Fitting a nanobody to a strand of bacterial adenylate kinase

A glutamate sat at the heart of this site on a bacterial adenylate kinase, in a strand flanked by helices and a loop. It offered both a charged side chain and backbone groups for hydrogen bonding. All structures and binding effects here were computed rather than measured.

The target sequence: MRDARIHVVGASSSGTTTLGGALAERLACLHLDTDTFFWEATDPPFTTKRPVEERIDLMEAQMAGRRSWVISGSLISWGDVFIPRFDLVVFLHVPPEVRLERLMRRERERYGAAIEPGGVMHEAHLAFIQWARGYDQAGFPGRSLERHRDWLANLTCPVLEIDGTPRLDESVERVLASAG

The starting nanobody, numbered sequentially rather than by an antibody scheme: QVQLQESGGGLVQAGGSLRLSCAASGRTFSYYSMGWFRQAPGKEREFVAAIASITGITKYVDSVKGRFTISRDNSKNTVYLEMNSLKPEDTAVYYCGASLLTSNGSNFRSLVEYWGQGTQVTVSS

Backbone model:
């Protein structure tokens, strides 16, 4: 039995949760998605940030006694305490056009007419899309490619970088080969 | 499989410059993180510099920082090492290496899957 402690990171809507889930299924291990810990469970969801210490405590409680797990999502600015535990980090890069198209589709599916011009969420939608465009911009103060590159540069474990692969099963096999 | 071919070595006076090239053939070059290593007579092969496949993150051994620059050109399937302000202690056979993974310095050495044949660099005082 190989121990595998894997972190999958990338921009919002780059597919990190999907890849992380598939890996955890193949490895028969725990899947931890950082959004589950970052946000409090509210209605509507994804609106109230959980305090950092609580995020860490909840993740540690689920990891306790486990030799293998997959974390998907960003740990920047709050989860550096987990870095010494990684066996492999996977950086998943998706071109900006594809990422933004996925975000826009997800917004339409969630909110429908409310995000169209004249809808009650139209301004919030535009602000979110503009924020999401910032990932690839130099100097962007939020989550950004620049911040992910800086974070990755300080890791001591192996890093696998995957560029724009359309096939999930190919990405899974590349990760599994690298984790052995 | 990947085949690697170094070129650009030679004899140069201290303080001089050289540019090494490593041409790759076979599998898709853009998937690979690339590195340069060197081996002086009677010594272990040591890490010099590396460049990541997608992020382009570069890393250098301390003794070459500010003097050497690694770069890559995916359209030519080539990685380069620009060596400036050369010193006699830079004398070695320089090898390029390729890996699907990247890591810090000495850890990257153990990840290399494919090696080139090497090119001699000799720096005279």
């Amino acid at each position: 039995m190989r121990d595998a402690r894997i972190h999958v990171v990338g921009a919002s809507s780059s597919g990190t949760t999907t890849l992380g889930g598939a890996l955890a299924e193949r490895l028969a291990c725990l899947h931890l998605d950082t959004d589950t810990f970052f946000w409090e469970a509210t209605d509507p969801p994804f609106t109230t940030k959980r305090p950092v210490e609580e995020r860490i405590d909840l993740m540690e409680a689920q990891m306790a006694g486990r030799r293998s797990w997959v974390i998907s999502g960003s740990l920047i600015s709050w989860g550096d305490v987990f870095i010494p535990r990684f066996d492999l980090v996977v950086f998943l890069h998706v071109p900006p056009e594809v990422r933004l198209e996925r975000l826009m589709r997800r917004e339409r599916e969630r909110y429908g007419a409310a995000i169209e011009p004249g809808g009650v969420m139209h301004e919030a939608h535009l602000a979110f899309i503009q924020w999401a465009r910032g990932y690839d911009q130099a100097g962007f103060p939020g989550r950004s490619l620049e911040r992910h590159r800086d974070w990755l540069a300080n890791l001591t474990c192996p890093v696998l970088e995957i560029d724009g692969t359309p096939r999930l099963d190919e990405s899974v096999e590349r990760v599994l080969a690298s984790a052995g | 499989q990947v085949q690697l071919q170094e070129s650009g070595g030679g004899l140069v006076q201290a303080g001089g410059s050289l540019r090494l090239s490593c041409a790759a053939s076979g599998r898709t070059f853009s998937y690979y993180s690339m590195g340069w290593f060197r081996q002086a007579p009677g010594k272990e092969r040591e890490f010099v510099a590396a460049i990541a496949s997608i992020t382009g993150i570069t890393k250098y051994v301390d003794s070459v920082k500010g003097r050497f620059t690694i770069s890559r050109d995916n359209s030519k399937n080539t990685v380069y090492l620009e060596m400036n302000s050369l010193k006699p202690e830079d004398t070695a056979v320089y090898y390029c290496g390729a890996s699907l993974l990247t890591s810090n310095g000495s850890n990257f050495r153990s990840l290399v899957e494919y090696w080139g044949q090497g090119t001699q660099v000799t720096v005279s005082s």

That glutamate was the target's E161. The nanobody's CDR2 gripped it through I54 and T55, while I57 lay against the helix carrying R149, L152 and A153. CDR3 covered target residues T156 to L160. Each variant was compared with the best design so far, the parent.

Predicted binding for A52H+S53R+I57Q+L101K was far weaker than for the parent. No reliable pose emerged. The swaps put larger residues beside the target's E161 and polar ones where I57 met the helix and L101 met L160, so crowding and lost hydrophobic contact were both plausible causes.

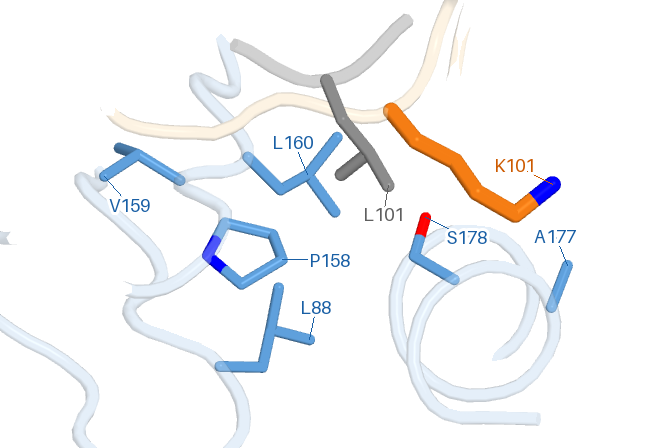
L101K overlaid on the parent's pose near P158 and L160, with the old side chain gray, the new one orange and target residues blue. The close-ups each come from a single predicted structure, whose polar contacts are dashed; the text goes by what most predictions agree on, which may be fewer bonds.

I54V+L111N appeared to impair predicted binding. This complex could not be placed confidently either. I54 had rested against the target's H93 and E161 to D163, and L111 against P158; both swaps gave up nonpolar surface.

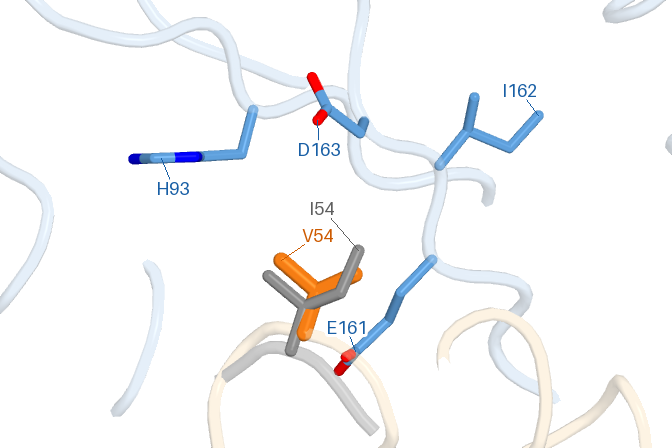
I54V beside target residues H93, E161, I162 and D163.

For T102F, the prediction was improved binding, making it the new parent. This CDR3 residue made the same backbone hydrogen bond to the target's V159 before and after, so the contacts did not explain the gain.

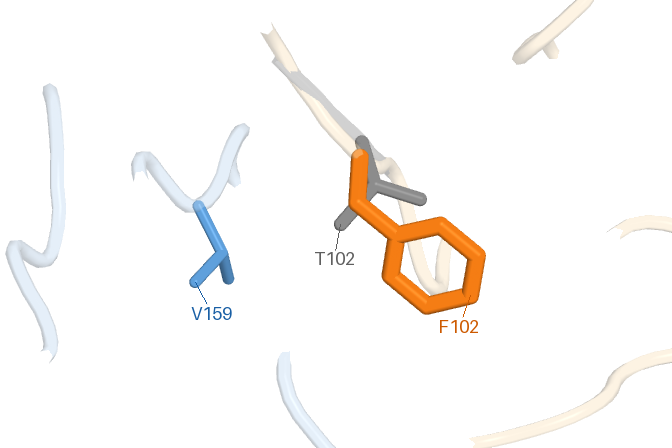
T102F beside the target's V159.

The S53T+I57T+S103T swaps severely compromised predicted affinity. The pose became uncertain. In the parent, S53 hydrogen-bonded to the target's E161, I57 leaned on the helix and S103 grazed T156. Threonine at 57 may have been too small and polar, though no swap was tested alone.

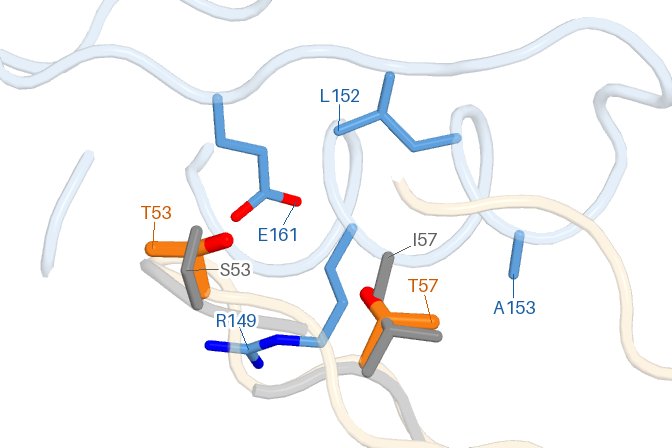
I57T and S53T with target residues R149, L152, A153 and E161.

Modelled binding for F102S+S103A+N104L was far below the parent's. There was no dependable pose to inspect. The variant removed the newly gained phenylalanine, along with the N104 side chain that had hydrogen-bonded to the target's L152 backbone.

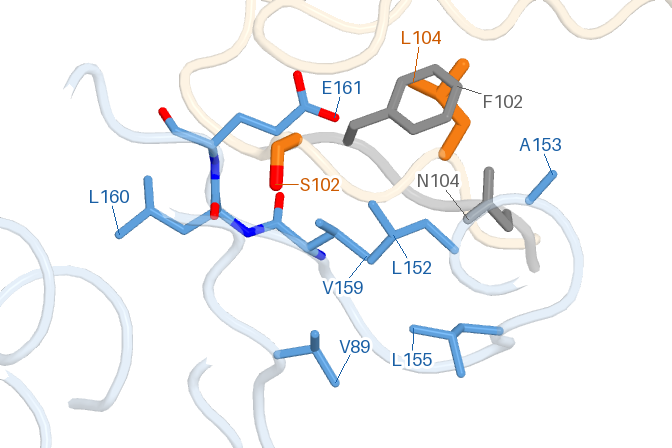
F102S and N104L overlaid on the parent's pose near L152, A153, L155 and V159.

Y31Q+S53K+I54S appeared to weaken binding in the prediction. K53 formed a salt bridge with the target's D163 but also approached the positive R174. S54 hydrogen-bonded to D163 while losing isoleucine's contacts with H93 and I162, and Q31 in CDR1 gave up the tyrosine's hold on R174. The new polar bonds apparently did not repay the lost packing.

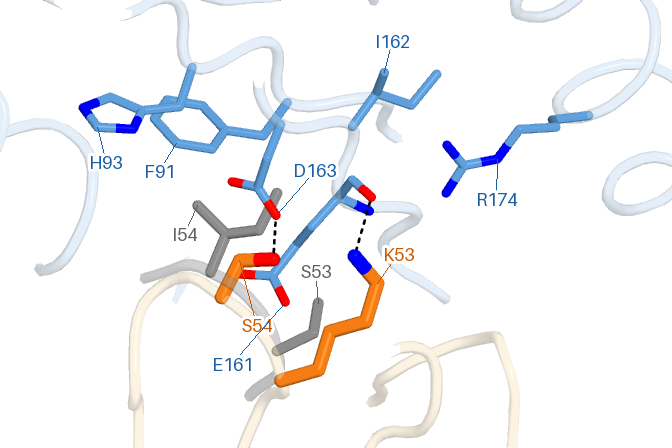
I54S and S53K among target residues H93, E161, D163 and R174.

For T55R+I57V+F102T+G105Y, the computed verdict was much weaker binding. No convincing pose was found. T55 had been tucked among the target's F91, R149 and E161, where arginine was probably too large. The variant also shortened I57 and undid T102F.

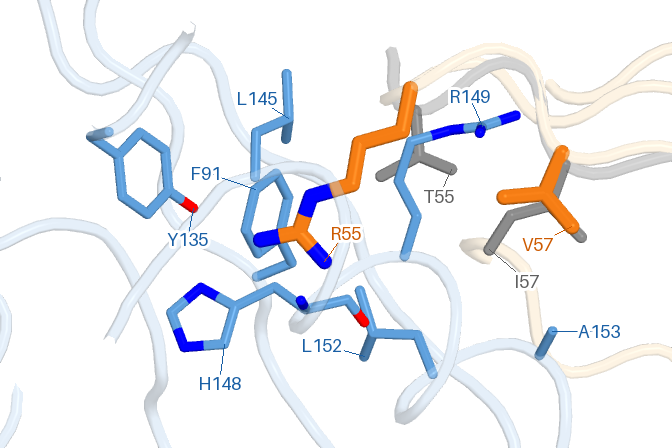
T55R and I57V overlaid on the parent's pose near F91, R149, L152 and A153.

The Y31F+L100R pair boosted predicted affinity and was carried forward. F31 lay against the target's R174 as tyrosine had. R100 in CDR3 brushed V159 and L160 as leucine had, and just reached A177. Such small differences left the gain unexplained.

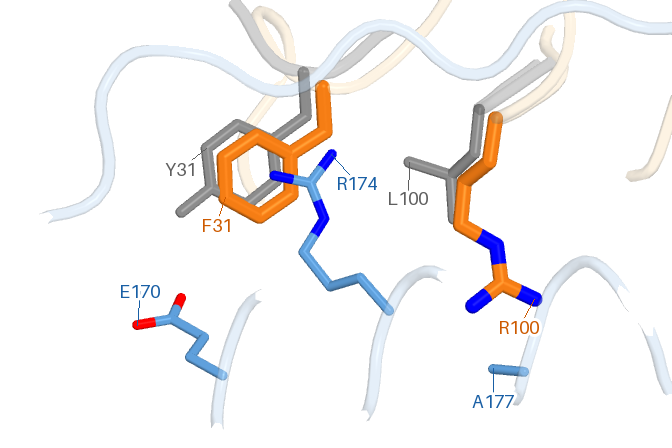
L100R and Y31F near target residues E170, R174 and A177.

Binding for I57L+R100K+L101T+L111I was predicted to be far weaker than for the parent. L57 lost the target's R149, I111 lost P158, and T101 traded S178 for V159, while K100 made only glancing contact. Thinner hydrophobic cover over P158 and L160 may have contributed.

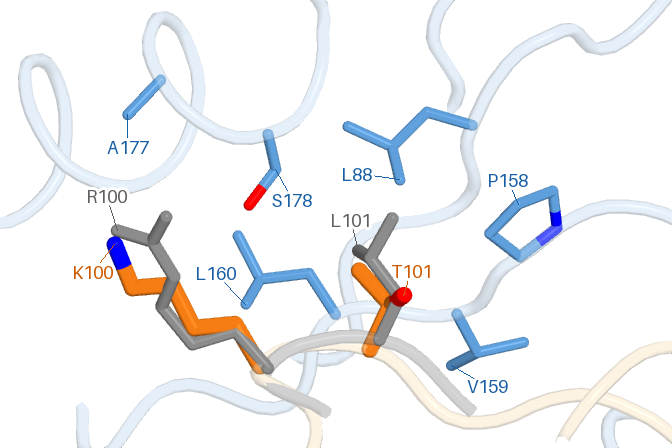
L101T and R100K near target residues P158, V159, L160 and S178.

T28D+I54T+T55V appeared to impair modelled binding. T54 gained a hydrogen bond to the target's E161 but let go of H93 and I162. V55 kept its backbone bonds and lost threonine's side-chain bond to E161, while D28 stayed clear of the target. Every variant that shrank I54 had now fared worse, suggesting that its bulk mattered.

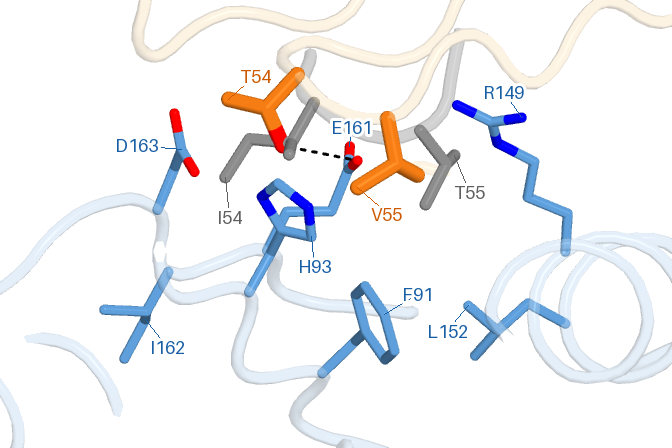
T55V and I54T among target residues F91, H93, R149 and E161.

For F102Y, predicted binding was about unchanged, and the parent was kept. The backbone bond to the target's V159 persisted, and the added hydroxyl found no partner on the target.

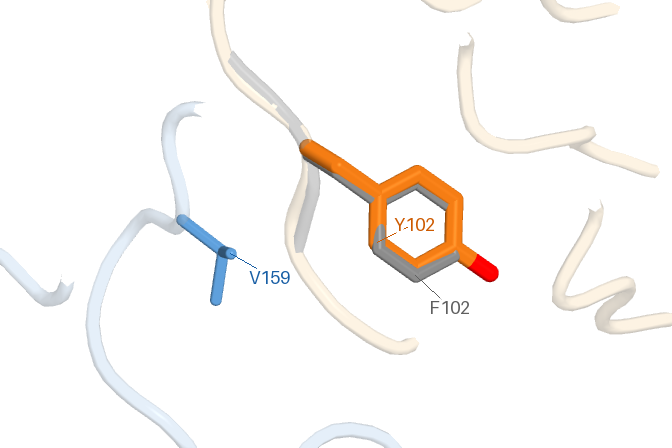
F102Y beside the target's V159.

The T55V+G105K pair sharply reduced predicted affinity. V55 retained F91 and picked up L152 on the target, but lost its packing against R149 and E161 and the side-chain hydrogen bond. K105 reached T156, where glycine had made no lasting contact. Losing the grip on E161 may have hurt in this setting.

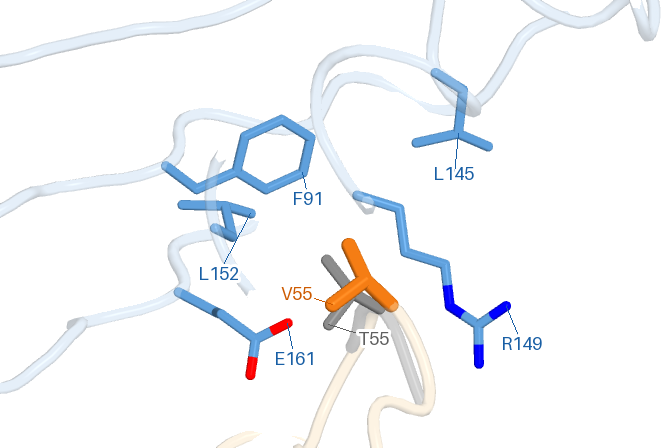
T55V among target residues F91, R149, L152 and E161.

Computed binding for T28D+F31Y+N104Y+G105K was stronger than for the parent, which it replaced. N104 had only skimmed the target, whereas Y104 settled against L152, A153 and V159 and hydrogen-bonded to E161. K105 lay along N154 and T156, with a backbone bond to L155. The restored Y31 hydrogen-bonded to E170, and D28 remained off the interface. Broader CDR3 contact plausibly outweighed some lost packing at binder positions 54 and 55.

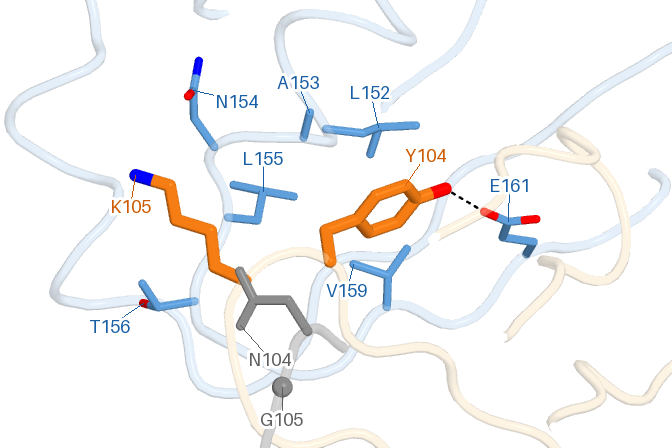
N104Y and G105K along target residues L152 to T156, V159 and E161.

T55V+I57L+S103N appeared to weaken predicted binding. V55 added packing on the target's R149 and L152 but again gave up the side-chain bond to E161. L57 touched only R149, as isoleucine had, and N103 grazed C157 and P158. With S53 also gaining bonds to E161, the contacts gave no clear reason for the decline.

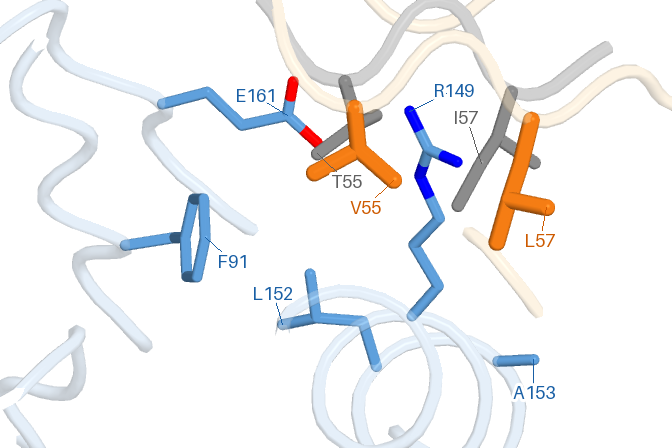
T55V and I57L near target residues F91, R149, L152 and E161.

For A52M+T55V+I57L, the prediction was improved binding, and all three swaps were kept. Alanine had scarcely reached the target's E161, but M52 packed against both it and V159. V55 nestled among F91, R149 and L152, and L57 spread over R149, L152 and A153, while Y104 lost L152 and V159. The preceding variant shared T55V+I57L, so the difference lay in adding M52, keeping S103, or both.

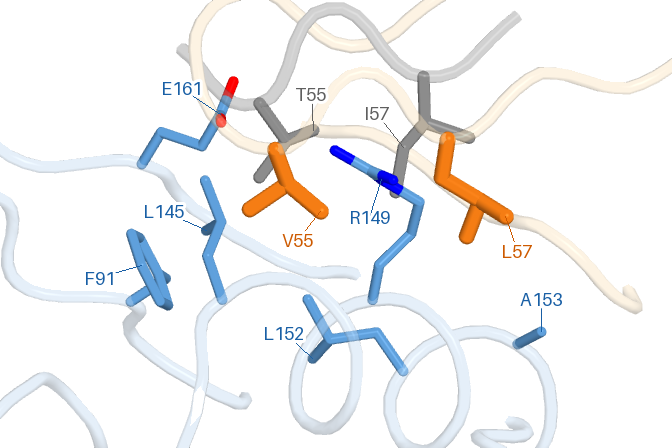
T55V and I57L with target residues F91, R149, L152, A153 and E161.

This was the best design overall, with a confidently modelled interface and predicted binding far above the start. It carried T28D+A52M+T55V+I57L+L100R+T102F+N104Y+G105K.

The final sequence: QVQLQESGGGLVQAGGSLRLSCAASGRDFSYYSMGWFRQAPGKEREFVAAIMSIVGLTKYVDSVKGRFTISRDNSKNTVYLEMNSLKPEDTAVYYCGASRLFSYKSNFRSLVEYWGQGTQVTVSS

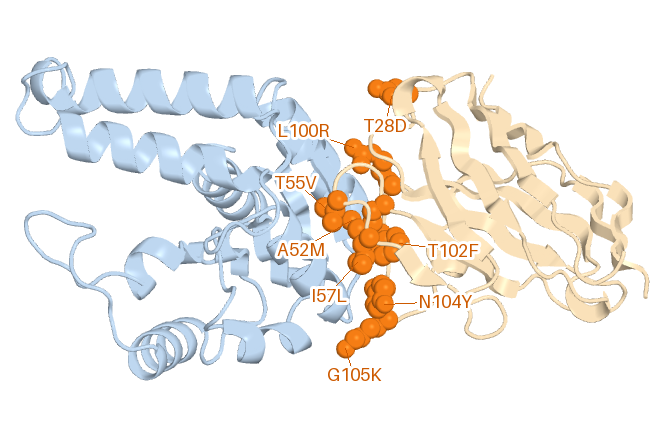
The final complex, with the target pale blue, the binder pale orange and changed side chains as orange spheres.

The predictions favored a binder that held the target's strand by backbone hydrogen bonds, from positions 53 to 55 to E161 and from 102 to V159, with mostly hydrophobic side chains around them. That meant isoleucine at 54 against H93, leucine or isoleucine at 57 on the helix, and leucine at 101 over P158 and L160. Position 55 suited a compact threonine, or valine in the one variant that also had M52. Phenylalanine or tyrosine was preferred at 102, and an aromatic ring at 31. R100, Y104 and K105 extended the interface, though each arrived with other swaps.

The predictions disfavored variants that shrank I54, put polar residues at 57 or 101, or placed long positive side chains at 53 or 55. All of those came in combinations, so they were warnings rather than isolated effects.